# Mutating an antibody against a DUF4248 protein

The target is a DUF4248 domain-containing protein from Segatella copri.

Target sequence: MEQNKDNFKIREYGRMELAAKYCNCIMPESVWKKFRRWMHLYPGLMEQLAAIGYTERSRSFTPAQVRLIVDALGEP

Starting antibody Fv, numbered sequentially along each chain: VH: QVQLQESGPGLVAPSQSLSITCTVSGFSLTDKSVNWVRQPPGKGLEWLGMIRSDGSTNYNSALKSRLSISKDNSKSQVFLKMNSLHTDDTARYYCARLVRRALDYWGQGTTLTVSS VL: DIVLTQSPASLSASVGETVTITCRASGNVIIRLAWYQQKQGKSPQLLVYYAEILEDGVPSRFSGSGSGTQYSLKINSLQPDDFGSYYCQHDDNYVVTFGGGTKLEIK

Predicted structure:
């Protein structure tokens, strides 16, 4: 079953934790894959995240990075 | 299972006020925004406004002076109030949930007729 | 303020045809565009969000595309159940705008 999506706030999230708030997916690998695709679909978002510290090695999003994602994709 | 359900008076006289209630289930009003949309007979969709998870509101600028949206988080209810009704306000009124920049779940709508 | 202009306003087509409905925005909406289907007497139903992502349960014969100010909804191989009205929608910083709609009728 999917994670509980009821209590979303702007804060630090693990990348799978945040992706699960957005995705109605049963399989964990599908959750990140879908969410990553949505982030890349929004022009300029990945560049903005990189400018405030996000890298390919990041395991979490800072509150500022979460704000950028929510500004682009909306609330989950 | 996410659901939204509107309830309202059905028929109201001109110059009176409208109150419609949207009752939600399957999600918390502290987590999601709820929007009001209306559709006059045979016409398109017109956004009225929303109330966000933190209680802040945004309104259609053309209707703002007549609209008030509020909620009761503990009862899972969102309220639309519209003052100074005209016959032009005759429409089906929907509430809908906003996630991912889109309205993913809609209520069935409730019809308001404004007539003498 | 973003204005969404849909075209055509109405369209007649036969079962099995492929149709395309367009939505033009008065400014760059940056893929923040959704499509809805509304069958006669029913509530709108979300088809596409983020310009091209199908909502769960929507048949793959529907597809969304576009960028900047120009967006399209394509319906391949029309089915009888596809006739109705279609709306595009944009959310600009919690201000929601709908296009004027496209009525799709059986020829």
């Amino acid at each position: 079953m999917e994670q509980n999506k009821d209590n979303f706030k702007i804060r630090e999230y693990g990348r799978m934790e945040l992706a699960a708030k957005y995705c109605n997916c049963i399989m964990p690998e599908s959750v990140w894959k879908k969410f990553r695709r949505w982030m890349h679909l929004y022009p300029g978002l990945m560049e903005q995240l990189a400018a405030i510290g996000y890298t390919e090695r990041s395991r979490s999003f800072t509150p500022a990075q979460v704000r950028l994602i929510v500004d682009a994709l909306g609330e989950p | 299972q996410v659901q939204l359900q509107e309830s309202g008076p059905g028929l109201v006289a001109p110059s009176q006020s409208l109150s419609i209630t949207c009752t939600v289930s399957g999600f918390s009003l502290t987590d999601k925004s709820v929007n009001w949309v209306r559709q006059p007979p045979g016409k398109g969709l017109e956004w009225l406004g929303m109330i966000r998870s933190d209680g802040s509101t945004n309104y259609n600028s053309a209707l703002k002076s007549r609209l008030s949206i509020s909620k009761d988080n503990s009862k899972s209810q969102v309220f639309l109030k519209m003052n100074s009704l005209h016959t032009d306000d005759t429409a089906r009124y929907y509430c809908a949930r906003l996630v991912r920049r889109a309205l993913d779940y809609w209520g069935q709508g409730t019809t308001l007729t404004v007539s003498s | 303020d973003i204005v969404l202009t849909q075209s055509p306003a109405s369209l007649s087509a036969s079962v099995g045809e492929t149709v395309t409905i367009t939505c033009r925005a008065s400014g760059n909406v940056i893929i923040r565009l959704a499509w809805y289907q509304q069958k006669q007497g029913k509530s709108p139903q979300l088809l596409v969000y983020y310009a091209e992502i199908l909502e769960d349960g929507v048949p793959s014969r529907f597809s969304g595309s576009g960028s900047g100010t120009q967006y399209s909804l394509k319906i391949n191989s029309l089915q009888p159940d596809d006739f109705g009205s279609y709306y595009c929608q944009h959310d600009d910083n919690y201000v929601v705008t709908f296009g004027g709609g496209t009525k799709l009728e059986i020829k």

The structures and binding effects described here, however plausible, are computed predictions rather than measurements.

## Light-chain I53T

After the I53T mutation, does binding to the target go down?

Result: No, predicted binding stays about level.

Ile53, in CDR-L2, rests against the target's helical Trp38 and Leu41. Threonine gives up Leu41 but stays against Trp38 and hydrogen-bonds to it, apparently an even trade. The starting design remains the incumbent, the best design so far.

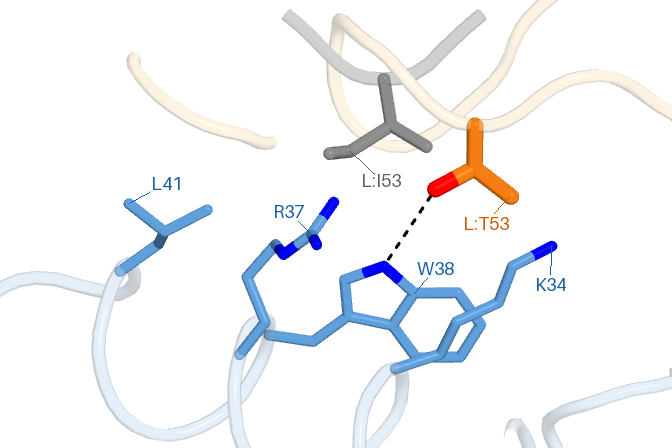
Light-chain I53T near target Lys34, Arg37, Trp38 and Leu41, with the old side chain gray, the new one orange and target residues blue. Throughout, dashed lines are the polar contacts of just the one model drawn; some don't hold up in repeat predictions, and the text doesn't count them.

## Light-chain I31V

Consider I31V. Does it raise, lower or preserve binding?

Result: It roughly preserves predicted binding.

Ile31, in CDR-L1, meets the target's Leu41, Tyr42 and Pro43, where a helix gives way to a loop. The smaller valine reaches only Tyr42, which may be enough. Elsewhere, light-chain Tyr94 gains a hydrogen bond to the backbone of target Glu75. The incumbent keeps isoleucine.

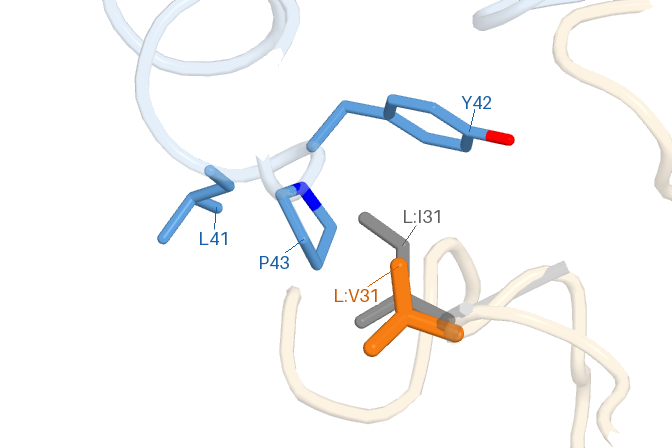
Light-chain I31V beside target Leu41, Tyr42 and Pro43.

## Light-chain Y50N

How does Y50N look for binding?

Result: Poor; predicted binding deteriorates.

Tyr50, in CDR-L2, lies against the target's Trp38 and Leu73 and hydrogen-bonds to the Leu73 backbone. The asparagine variant yields no reliable bound structure, so its contacts are unknown. A small polar group probably cannot replace a ring on this hydrophobic patch. Tyrosine stays.

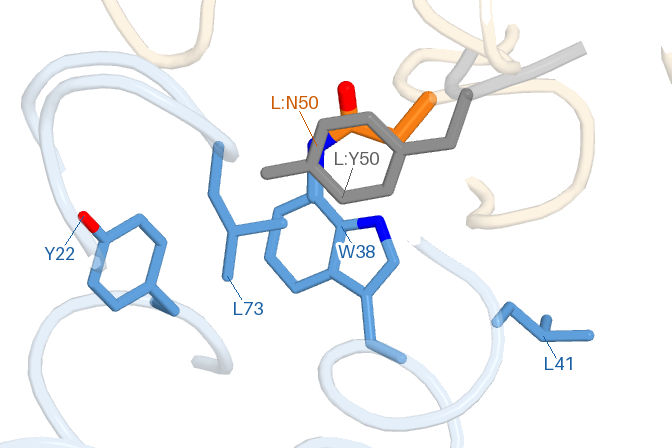
Light-chain Y50N with target Tyr22, Trp38, Leu41 and Leu73.

## Heavy-chain R101A

Does binding fall after the R101A mutation?

Result: No, it is predicted to rise instead.

Arg101, in CDR-H3, hydrogen-bonds to the backbone of target Asp71 and touches Leu73 and Gly74. Alanine only grazes Leu73, and light-chain Arg32 also loses its hydrogen bond and packing with target Tyr42. These losses do not explain the gain, though a long, charged side chain may be costly to accommodate here. This variant becomes the incumbent.

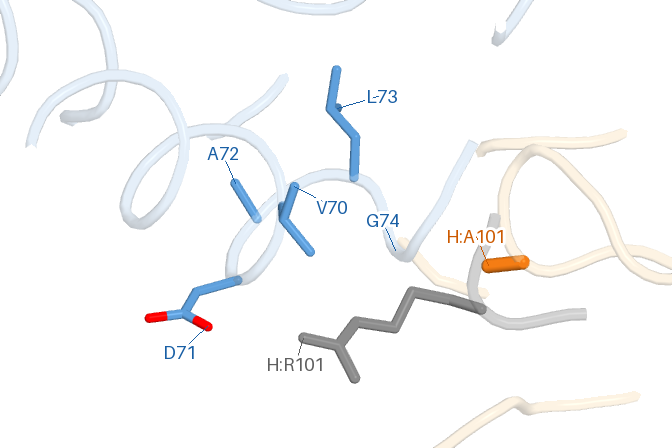
Heavy-chain R101A beside target Val70, Asp71, Ala72, Leu73 and Gly74.

## Heavy-chain D31S

Does D31S strengthen, weaken or preserve binding?

Result: It leaves predicted binding about the same.

Asp31, in CDR-H1, just brushes the target's Asp6 and Pro76. Serine is similarly tenuous near Asp6, Asn7 and Phe8, while light-chain Ile53 loses contact with target Arg37. Position 31 seems too peripheral for its charge to matter, and the mutation is not kept.

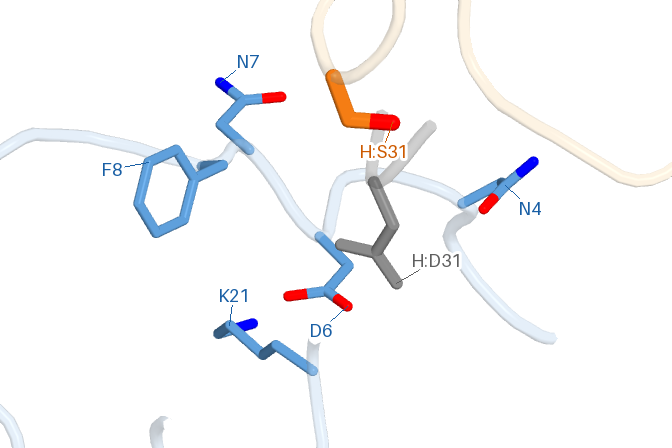
Heavy-chain D31S near target Asn4, Asp6, Asn7, Phe8 and Lys21.

## Light-chain Y50V

What is the outlook for binding with Y50V?

Result: Very poor; predicted binding drops sharply.

Valine replaces the ring that covers target Trp38 and Leu73, along with the hydroxyl that bonds to the Leu73 backbone. Again, no dependable complex emerges. Since valine is nonpolar, hydrophobicity alone appears insufficient, and size or flatness probably matters. The incumbent stands.

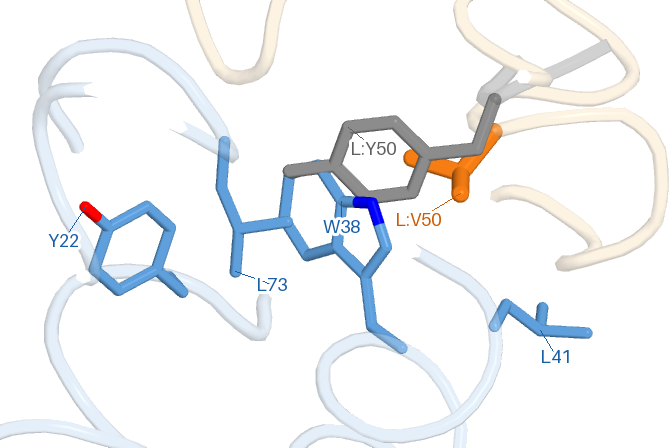
Light-chain Y50V with target Tyr22, Trp38, Leu41 and Leu73.

## Heavy-chain S28Q

After the S28Q mutation, does binding decline?

Result: No, it holds roughly steady in the prediction.

Neither serine nor the longer glutamine makes lasting contact with the target from this CDR-H1 position. The extra reach seems to find no partner, and Ser28 stays.

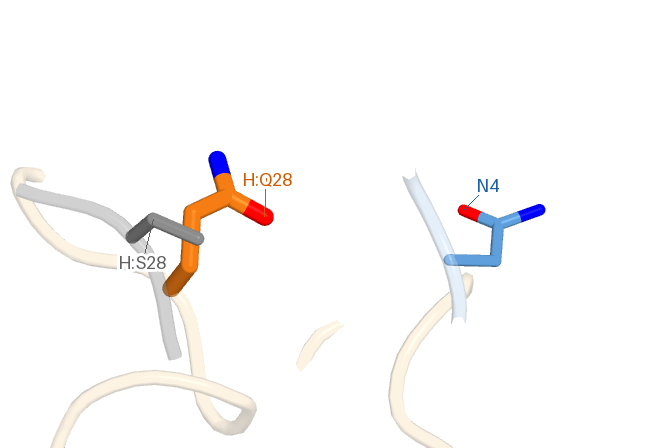
Heavy-chain S28Q with target Asn4.

## Heavy-chain D54S

Take D54S. Does it raise, lower or preserve binding?

Result: It raises predicted binding.

Asp54, in CDR-H2, hardly reaches Asn7 in the target's N-terminal loop. Serine settles against Lys5 and Asn7, hydrogen-bonding to Asn7 through both backbone and side chain. Heavy-chain Arg52 and Ser53 also engage Asn7, although light-chain Tyr94 loses a hydrogen bond to target Glu75.

A small, neutral residue may let this loop, which includes the acidic Asp6, come closer. D54S joins R101A in the incumbent.

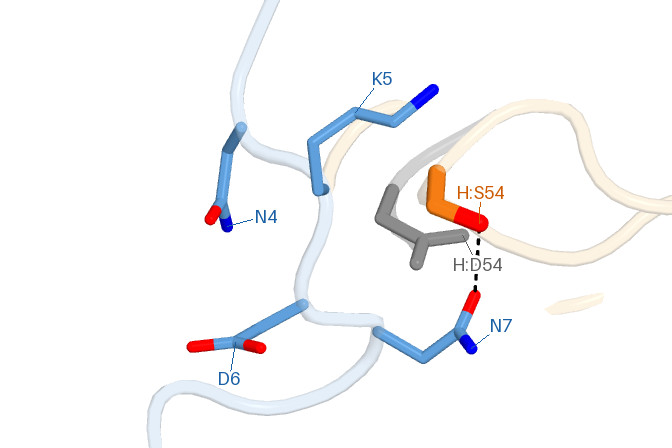
Heavy-chain D54S beside target Asn4, Lys5, Asp6 and Asn7.

## Light-chain I30R

How does binding fare with I30R?

Result: Well; predicted binding improves.

Ile30, in CDR-L1, touches target Tyr42 and Pro43, whereas arginine touches only Tyr42. Its flat, charged tip can pair favorably with an aromatic ring, which may help.

The heavy chain shifts too. Lys32 moves its hydrogen bond from the target's Pro76 backbone to the Lys21 backbone and now leans against Pro76, while Arg97 bonds to target Asn24. Ser53 and Ser54 lose contacts with target Asn7 and Lys5, respectively. The source of the gain is therefore uncertain. I30R enters the incumbent.

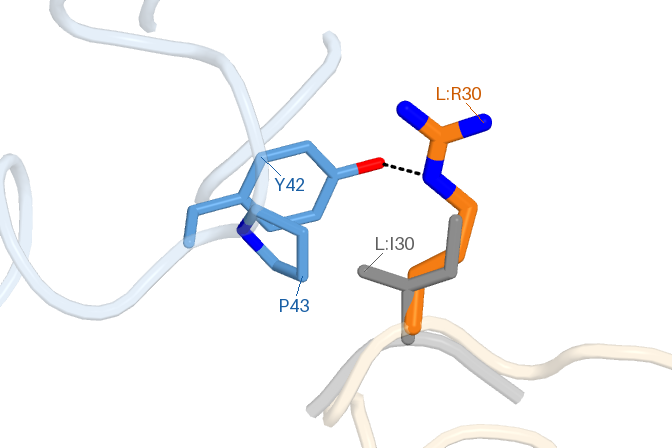
Light-chain I30R beside target Tyr42 and Pro43.

## Light-chain Y50F

Does the Y50F mutation reduce binding?

Result: No, predicted binding stays about level.

Phenylalanine keeps the contacts with target Trp38 and Leu73 but cannot hydrogen-bond to the Leu73 backbone. Heavy-chain Arg97 also loses its bond to target Asn24. Together with the asparagine and valine variants, this suggests that the ring matters and the hydroxyl is dispensable. The incumbent retains tyrosine.

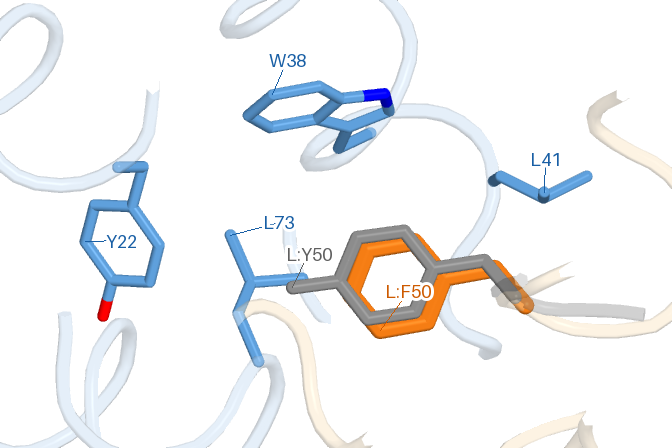
Light-chain Y50F with target Tyr22, Trp38, Leu41 and Leu73.

## Light-chain R30W

Consider R30W. Is binding raised, lowered or preserved?

Result: It is predicted to be lowered.

Tryptophan keeps arginine's contact with target Tyr42 and adds Pro43. Heavy-chain Lys32 and Arg97 lose their recent gains, while other heavy-chain contacts form with target Asn7, Tyr22 and Pro76. Both isoleucine and tryptophan touch Pro43 yet trail arginine, so charge or flexibility may count for more than hydrophobic coverage. Arg30 stays.

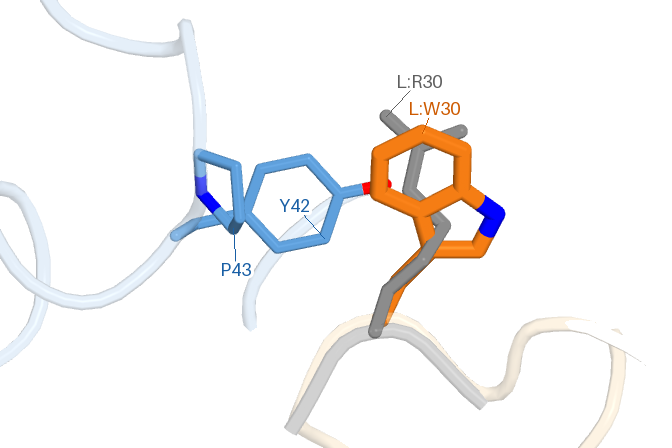
Light-chain R30W beside target Tyr42 and Pro43.

## Light-chain R32N

How does R32N look for binding?

Result: Unremarkable, with predicted binding essentially unchanged.

Arg32, in CDR-L1, lies against target Tyr42 and hydrogen-bonds to the backbones of Asp71 and Ala72. The shorter asparagine keeps only the Ala72 bond, so the others seem expendable. The heavy-chain contacts shift just as with R30W, suggesting that this rearrangement alone does not explain that variant's decline. The incumbent is unchanged.

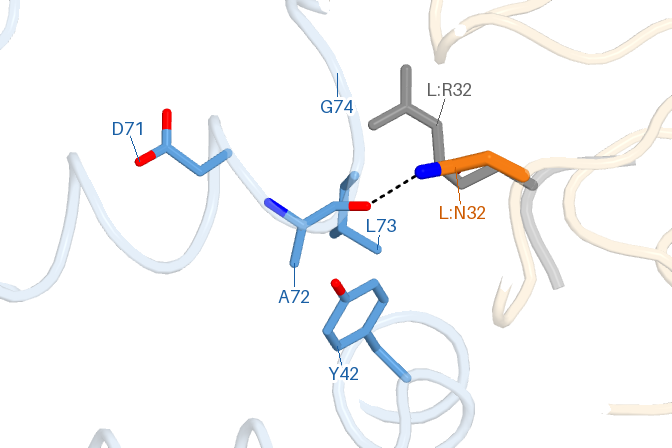
Light-chain R32N with target Tyr42, Asp71, Ala72, Leu73 and Gly74.

## Light-chain I31L

After the I31L mutation, does binding go down?

Result: Yes, predicted binding goes down.

Leucine keeps isoleucine's contacts with target Leu41 and Pro43 but loses Tyr42, the one contact that the tolerated valine retains. Light-chain Glu52 also loses its salt bridge to target Arg37. Branching near the backbone, shared by isoleucine and valine, may be what positions this side chain against Tyr42. Ile31 stays.

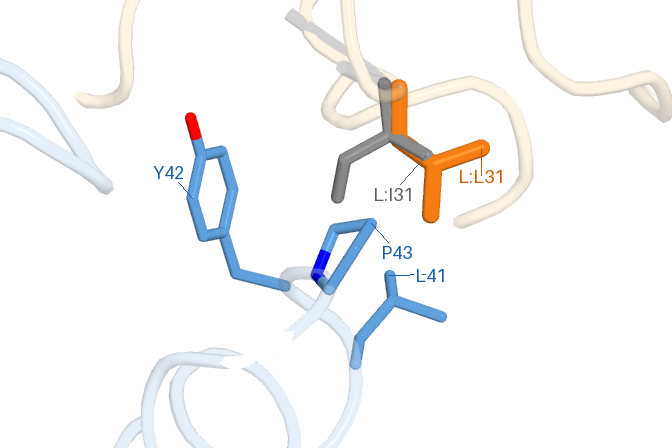
Light-chain I31L beside target Leu41, Tyr42 and Pro43.

## Light-chain N93L

Does N93L raise, lower or preserve binding?

Result: It more or less preserves predicted binding.

Asn93, in CDR-L3, hydrogen-bonds to the backbone of target Asp71. Leucine substitutes nonpolar contact with the same residue, apparently an adequate exchange. Light-chain Arg32 loses contact with target Tyr42, and the bridge from light-chain Glu52 to target Arg37 breaks, so that bridge seems nonessential. The mutation is not carried forward.

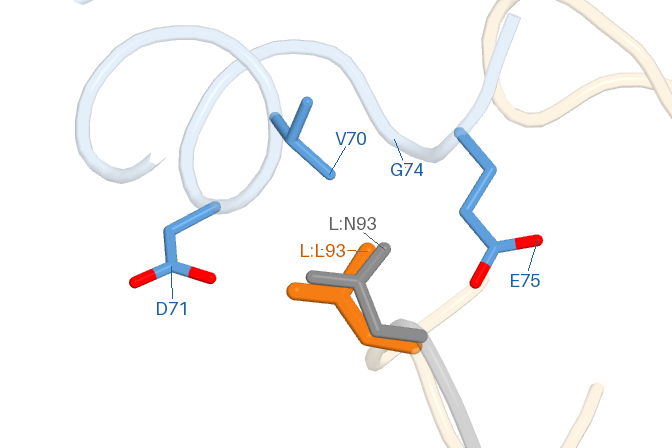
Light-chain N93L near target Val70, Asp71, Gly74 and Glu75.

## Light-chain D56F

What are the binding prospects for D56F?

Result: Poor; binding is expected to weaken.

Asp56, in CDR-L2, forms a salt bridge with the target's helical Lys34. Phenylalanine cannot pair with that charge and finds no stable contact instead. Several heavy-chain contacts also rearrange, but the lost bridge is the simplest explanation. The incumbent keeps aspartate.

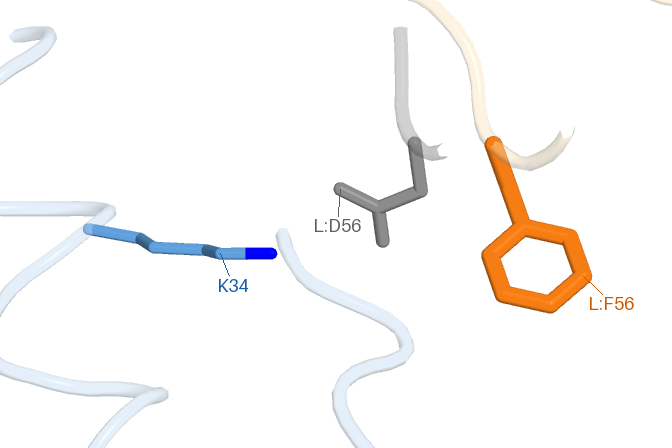
Light-chain D56F with target Lys34.

## What this target wants from a binder

The best design carries heavy-chain R101A and D54S and light-chain I30R. It is predicted to bind far better than the start, with a confidently modelled interface.

Final sequence: VH: QVQLQESGPGLVAPSQSLSITCTVSGFSLTDKSVNWVRQPPGKGLEWLGMIRSSGSTNYNSALKSRLSISKDNSKSQVFLKMNSLHTDDTARYYCARLVRAALDYWGQGTTLTVSS VL: DIVLTQSPASLSASVGETVTITCRASGNVRIRLAWYQQKQGKSPQLLVYYAEILEDGVPSRFSGSGSGTQYSLKINSLQPDDFGSYYCQHDDNYVVTFGGGTKLEIK

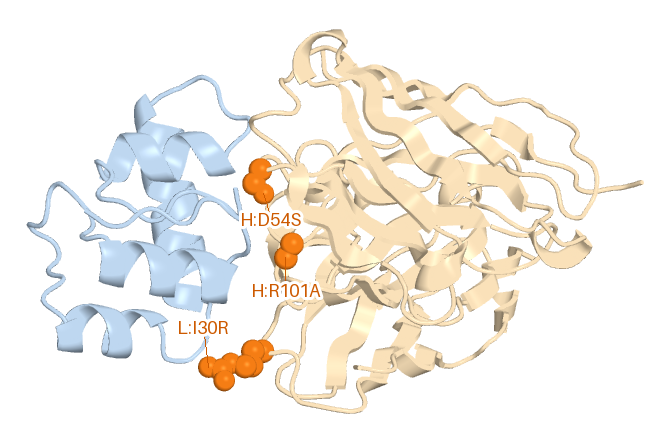
The whole final complex, with the target pale blue, the binder pale orange and side chains that differ from the start as orange spheres.

On the light chain, the predictions favor an aromatic ring at position 50, tyrosine or phenylalanine, against the target's Trp38 and Leu73. Around target Tyr42, they favor arginine at 30 and isoleucine or valine at 31. Aspartate suits position 56, opposite target Lys34. Positions 32, 53 and 93 each tolerate the one alternative tried.

On the heavy chain, the predictions favor small, uncharged side chains at two places: serine at 54, beside target Asn7, and alanine at 101, near target Leu73. The mutations at peripheral positions 28 and 31 make little difference.

The predictions argue against shrinking light-chain position 50 to asparagine or valine, and against tryptophan at 30, leucine at 31 or phenylalanine at 56. They also caution against judging a side chain by its contacts alone, since both R101A and I30R give up contacts while improving modelled binding.